Changing a minibinder against protein phosphatase 1 regulatory subunit 3D

Target, protein phosphatase 1 regulatory subunit 3D: PLQCLVPASPPPVEAADFGERLRRQLVCLERVTCSDLGISGTVRVLNLAFEKQVTVRYTFSGWRSVHEAVARWRGPAGAEGTEDVFAFGFPVPPFLLELGSRVHFALRYRVAGAEHWDNNDGCDYSLTCRNHALHMPRGECEESWIHFI

Starting minibinder: DEERIRRILEEMKRILYNGVKRVISLYPGDEELLEYLFDQYIELEQEIFEVLMDDDPEEAEEKLDELIEKFNAFIEILNKLIRKEEEREEREQ

The two are predicted to dock like this:
């Protein structure tokens, strides 16, 4: 049921500036994919303390309502474990997929008493539903299904 | 067992889809209700996802038990809304 959702941008982990973004933000999306089970992805963080909390904040309504999924530690990364990888997942309810909802999300990393964000430089990360016909993407952040009500 | 849990969860997803879609069609102008319904629908789908992804059978069963209670409470609300609107329509002819 989620075969139509496509990330709006290439995986950040493959970009040349990934390391710089990670050092600046302390948390950065590696990649996100869509399957019939839902949306899943991985997150890279700087290993600053043992206690870490990584949360995905996501929305189907342009942030009018917000939902959270807790990411789980996957393992260390980088030289000598200077970074860690977390994995996350959340579903896209079938009725919302049918309505053509857009998915937006951002990452929150809490460590050593501080809070850090990766919100794709303010744009959010997003996935959009595509049917099998070729269409231009819908515009900006407005969701037409909200007027459905 | 894992197959039983999967069957229950798939049935829940089907019931949620049909129920929410139906109530939304019956109350098209009630923005506050629709916001509530979508919020609950998304949260229940998240809990279903969490049960599906849990590798620990004891944890999965515990989560399933809690989920069933929340699911049943929500379905009761949907059923009341459906009956209320059907009774209203019958009185109008």
């Amino acid at each position: 049921p989620l075969q139509c959702l496509v990330p709006a941008s290439p995986p950040p982990v493959e970009a040349a500036d990934f390391g710089e973004r990670l050092r600046r933000q302390l948390v950065c999306l590696e990649r996100v994919t869509c399957s019939d089970l839902g949306i899943s992805g991985t997150v890279r963080v700087l290993n600053l303390a043992f206690e870490k909390q990584v949360t995905v904040r996501y929305t189907f309504s342009g942030w009018r309502s917000v939902h959270e999924a807790v990411a789980r530690w996957r393992g260390p990364a980088g030289a000598e474990g200077t970074e860690d990888v977390f994995a996350f997942g959340f579903p896209v309810p079938p009725f919302l997929l049918e309505l053509g909802s857009r998915v937006h999300f951002a990452l929150r990393y809490r460590v050593a008493g501080a809070e850090h964000w990766d919100n794709n430089d303010g744009c959010d990360y997003s996935l959009t539903c595509r049917n099998h016909a070729l269409h231009m993407p819908r515009g900006e952040c407005e969701e037409s299904w909200i007027h459905f009500i | 067992d894992e197959e039983r849990i999967r069957r229950i969860l798939e049935e829940m997803k089907r019931i949620l889809y049909n129920g929410v879609k139906r109530v939304i069609s019956l109350y098209p102008g009630d923005e506050e209700l629709l916001e509530y319904l979508f919020d609950q629908y998304i949260e229940l789908e998240q809990e279903i996802f969490e049960v599906l992804m849990d590798d620990d059978p004891e944890e999965a069963e515990e989560k399933l038990d809690e989920l069933i209670e929340k699911f049943n409470a929500f379905i009761e609300i949907l059923n009341k809304l459906i009956r209320k609107e059907e009774e209203r329509e019958e009185r109008e002819q």

All structures here are modelled, and every effect on binding comes from a computed interface score rather than an experiment.

What does P28K/L34R/E45K do to the starting binder, the first template? Its E45 rests against target P93, while P28 and L34 make no lasting contact. Predicted binding is greatly reduced, and no reliable complex emerges. Adding three positive side chains may upset the interface or the fold, but their effects cannot be separated.

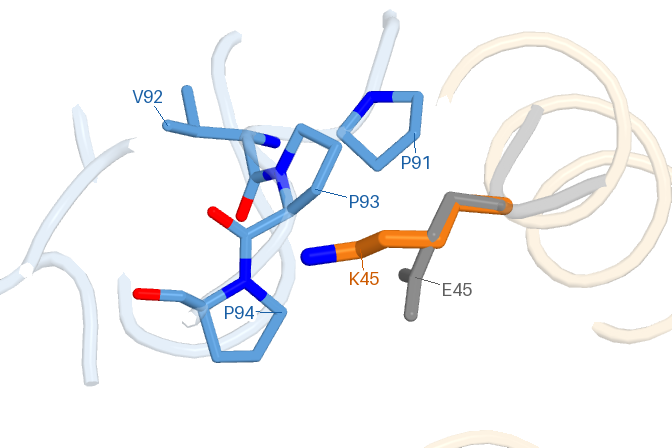
Binder change E45K, overlaid on the template's pose, beside target P91, V92, P93 and P94, with the old side chain gray, the new one orange and the target blue. The close-ups each come from a single predicted structure, whose polar contacts are dashed; the discussion ignores those that don't recur across predictions.

How does K21E/Q40E/F49I fare? Binder K21 touches target F95 and forms a salt bridge with target E98, Q40 is free, and F49 lies on target G89, F90 and P91. The mutant is superior by the score and becomes the template. E21 and E40 have no steady partner, while I49 keeps the old contacts. The binder shifts, and its D39 gains a hydrogen bond to target S65. The smaller isoleucine may let the helix settle better, though no change is isolated.

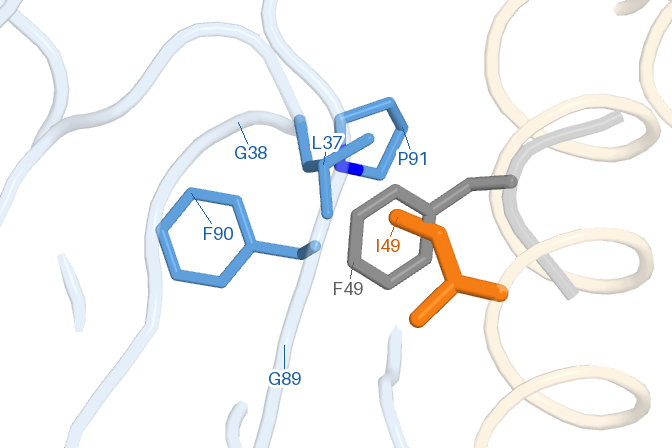
F49I with target L37, G38, G89, F90 and P91.

What follows from E21V/E45P/D55P? In the template, E21 is free, E45 touches target P91, and D55 pairs with target R72. The predicted effect is strongly negative, with no dependable pose. Proline at 45 probably distorts the second helix, and proline at 55 cannot form a salt bridge.

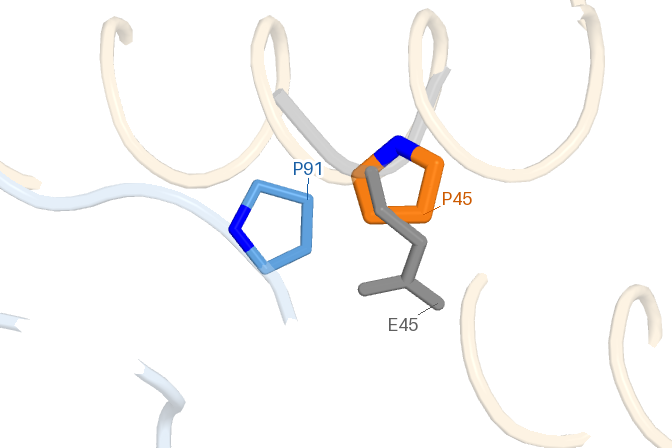
E45P on the template's pose, near target P91.

Where does Y17K/D39N/M53N lead? Y17 lies against target P94 and F95, D39 hydrogen-bonds to target S65 and touches H67, and M53 meets target R72 and F88. By the model, this mutant is far less likely to bind and cannot be placed with confidence. Losing two large, mostly nonpolar side chains together may leave too little packing.

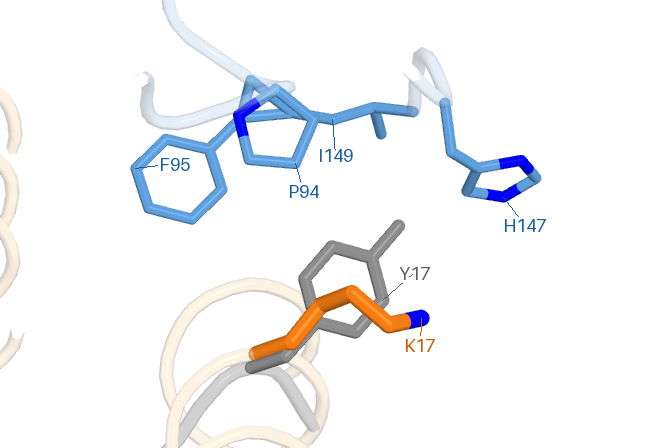
Y17K on the template's pose, with target P94, F95, H147 and I149.

What about E35D/E45Q/I49T? E35 has no partner, E45 touches target P91, and I49 covers target G89, F90 and P91. Predicted binding falls sharply, and the pose is uncertain. Threonine is smaller and more polar than isoleucine, so it may suit that nonpolar patch poorly, though E45Q could also contribute.

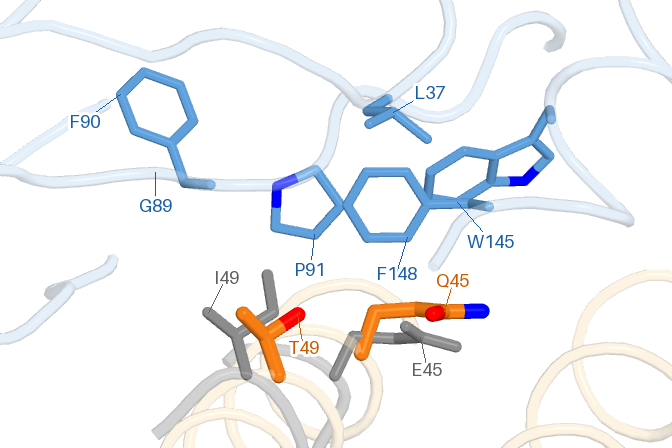
I49T and E45Q with target L37, G89, F90, P91, W145 and F148.

How does I42V/E50R/M53Y compare? I42 sits among target Y58, F60, H67 and P93, and E50 grazes target E68, A69 and V70. M53 touches target R72 and F88, with a backbone hydrogen bond to R72. The mutant is far inferior by the score and lacks a trustworthy pose. Valine may underfill its site, or arginine and tyrosine may fit badly near target R72.

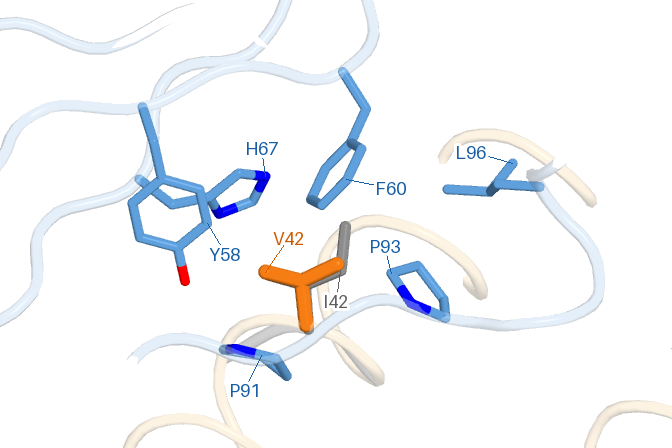
I42V on the template's pose, among target Y58, F60, H67, P91, P93 and L96.

And E35A/I42V/D54R? E35 is free, I42 occupies the same site, and D54 forms a salt bridge with target R72. Predicted binding is reduced. V42 keeps isoleucine's partners, but R54 sets a positive charge beside target R72, and binder M53 loses target F88. Repulsion is a plausible cause, although the shorter valine may share in it.

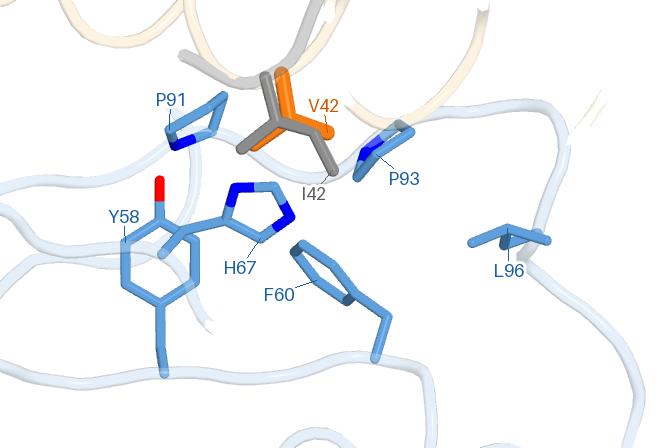
I42V with target Y58, F60, H67, P91, P93 and L96.

What is the effect of F38L/Y41N/I49E? F38 contacts target F95 and L96, Y41 contacts target P93 and F95, and I49 covers target G89 to P91. The model finds binding much less likely and offers no firm pose. Removing two aromatic rings and placing a charge on a nonpolar patch probably dismantles the central packing.

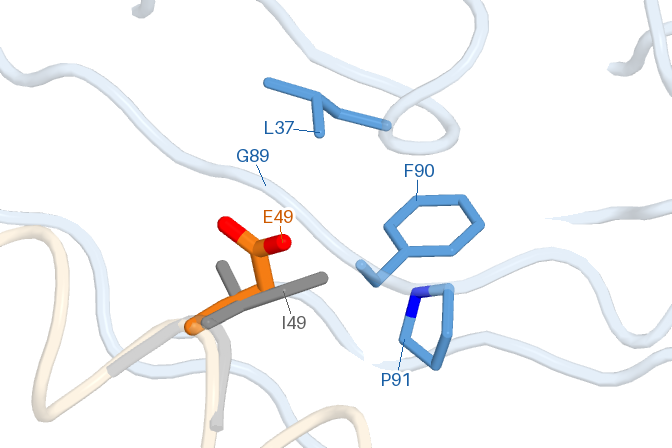
I49E on the template's pose, facing target L37, G89, F90 and P91.

What happens with Y17D/P28K/I48L? Y17 touches target P94 and F95, while P28 and I48 have no steady contact. Predicted binding is improved, and this mutant is the new template. D17 keeps only P94, and K28 and L48 stay unengaged. The binder moves so that its K13 reaches target L37, and its F38 trades target F95 for F60 and P93. This repacking may explain the gain, and tyrosine at 17 appears dispensable.

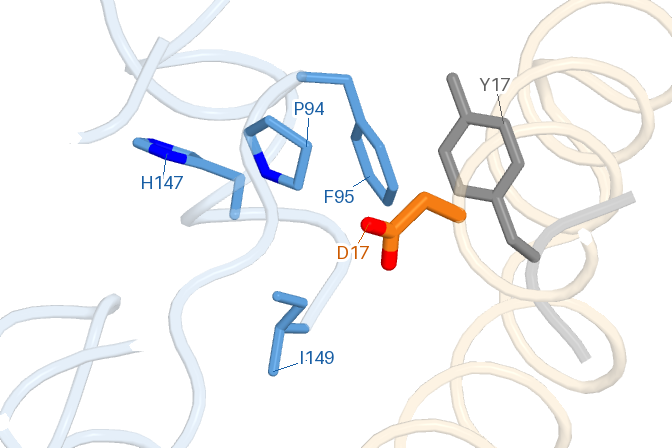
Y17D with target P94, F95, H147 and I149.

What does E31L do alone? E31, in the second helix, rests on target F148. The predicted effect is positive, so the change joins the template. L31 keeps that contact, while binder I42 picks up target Y58, M53 leaves target R72, and E21 nears the like-charged target E98. Removing a charge from beside an aromatic ring is a likely benefit.

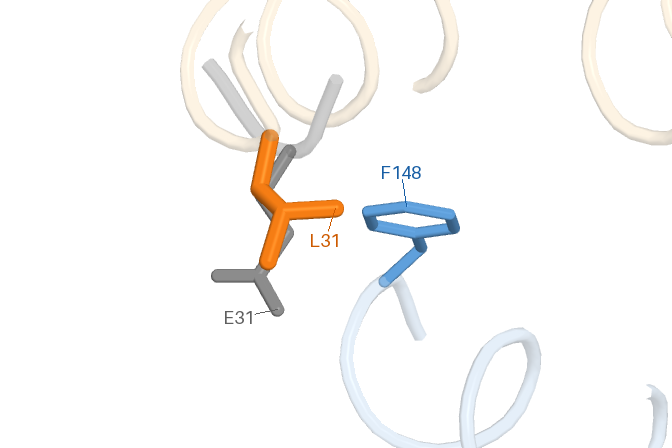
E31L beside target F148.

How does the template respond to E10L/E35K/D39N? E10 lies near the similarly negative target D36, E35 brushes target F148, and D39 brushes target H67. Predicted binding is essentially unchanged, so the template stays. L10 nestles against target D36 and L37, K35 is free, and N39 still skims H67. Binder I42 loses target Y58, which might offset any relief from repulsion.

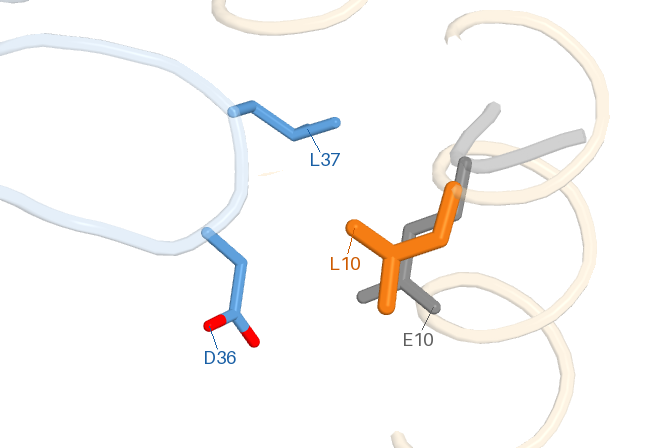
E10L with target D36 and L37.

What comes of E10R/K13M/Q46Y? E10 is near target D36, and K13 touches target L37. Q46 rests on target A69 and hydrogen-bonds to target Y58 and the G89 backbone. By the score, the mutant is far inferior. R10 gains a salt bridge with D36 and M13 keeps L37, but Y46 exchanges both hydrogen bonds for one to the target V70 backbone. Binder I42 loses Y58 and I49 loses L37, suggesting that the bulky ring disturbs the central fit.

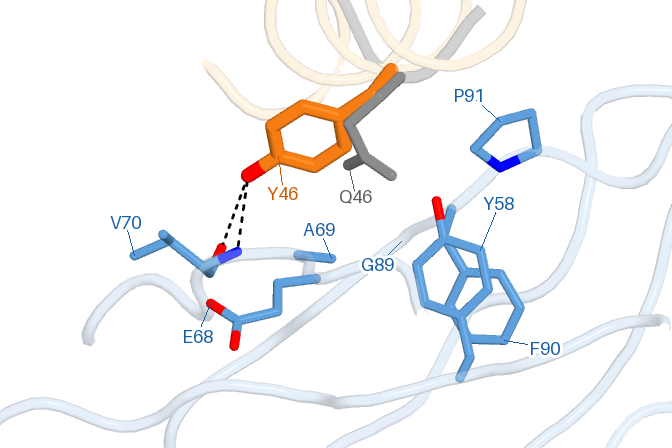
Q46Y with target Y58, E68, A69, V70, G89, F90 and P91.

How does E10L/M12K/E43A turn out? E10 neighbours target D36, and neither M12 nor E43 holds the target. This mutant is less likely to bind, by the model. L10 again meets target D36 and L37, and K12 and A43 remain free. The contacts do not explain the decline.

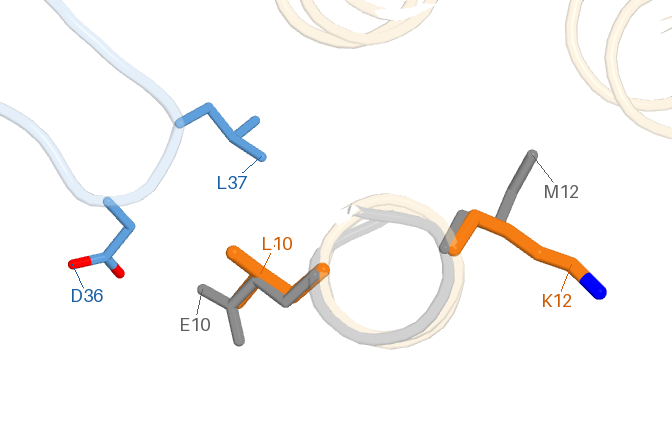
E10L and M12K, with target D36 and L37.

What results from E21P/I24Q/K63R? E21 touches target F95 near E98, I24 lies on target F95 and W145, and K63 is close to target R72. The predicted effect is negative. P21 still touches F95, but Q24 hardly reaches it, binder V20 loses it, and R63 retains the like-charge pairing. A polar residue at 24 and a proline within the first helix probably loosen the cover over these aromatic rings.

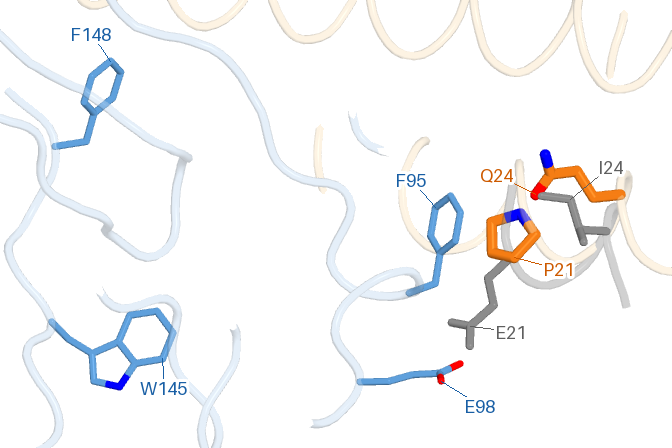
E21P and I24Q with target F95, E98, W145 and F148.

What does L31P do? L31 lies against target F148. Predicted binding stays about the same, and leucine is retained. P31 makes no lasting contact, so touching F148 seems optional. The earlier gain from E31L may owe more to removing glutamate than to leucine's packing.

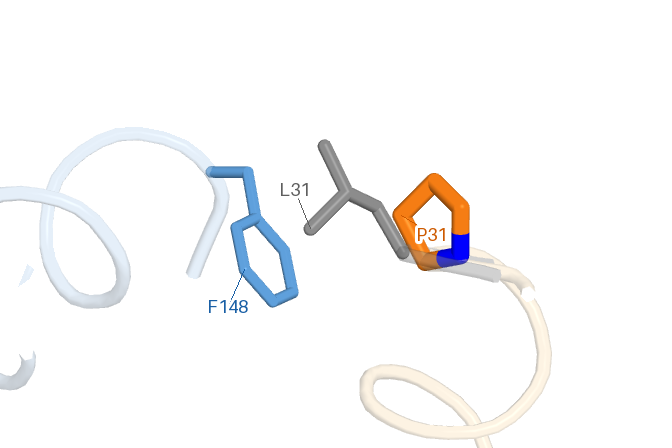
L31P near target F148.

How does K13I/Q46I/L48V fare? K13 touches target L37, L48 grazes it, and Q46 hydrogen-bonds to target Y58 and G89. Predicted binding is greatly reduced. The binder adopts a different pose, with I13 and V48 off the target and I46 against target F60, H67 and P91. Isoleucine cannot make glutamine's side-chain hydrogen bonds, which may help fix the binder's position, though the lost L37 contacts could matter too.

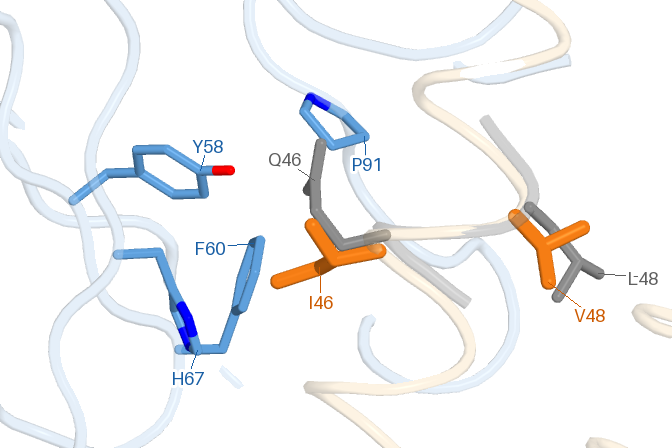
Q46I and L48V, with the old binder overlaid on the new pose, and target Y58, F60, H67 and P91.

The best design carries K21E/Q40E/F49I, Y17D/P28K/I48L and E31L, and is far superior to the start by the score, with a confidently modelled interface: DEERIRRILEEMKRILDNGVERVISLYKGDLELLEYLFDEYIELEQELIEVLMDDDPEEAEEKLDELIEKFNAFIEILNKLIRKEEEREEREQ

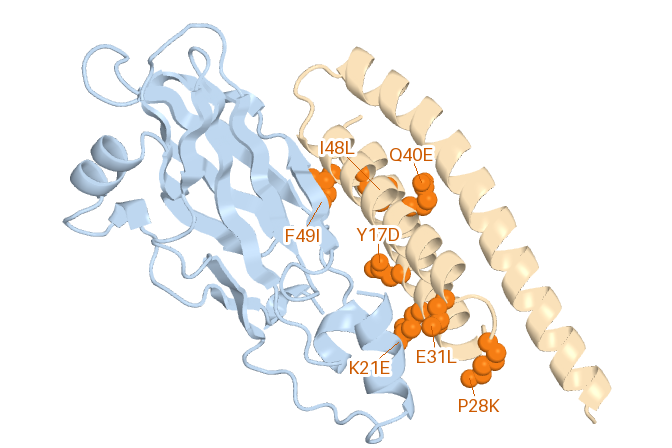
The final complex, with the target pale blue, the binder pale orange and side chains that differ from the start as orange spheres.

What, then, does this target want? The predictions favor a largely nonpolar face on the binder's second helix. Aromatic F38 and Y41 lie around target P93, I42 sits among target Y58, F60 and H67, I49 covers target G89 to P91, and M53 meets target A87 and F88. On the first helix, nonpolar V20 and I24 cover target F95, and L9 and K13 reach target L37. An uncharged residue suits position 31.

Among polar residues, the predictions favor keeping Q46 for its hydrogen bonds, E45 against target P91, and acidic residues at 54 and 55 near target R72 and R74. They argue against polar replacements at 24, 49 and 53, bulky or nonpolar ones at 46, added positive charge beside target R72, and proline in mid-helix. Most of these preferences are inferred from combined changes, so the role of any one position remains tentative.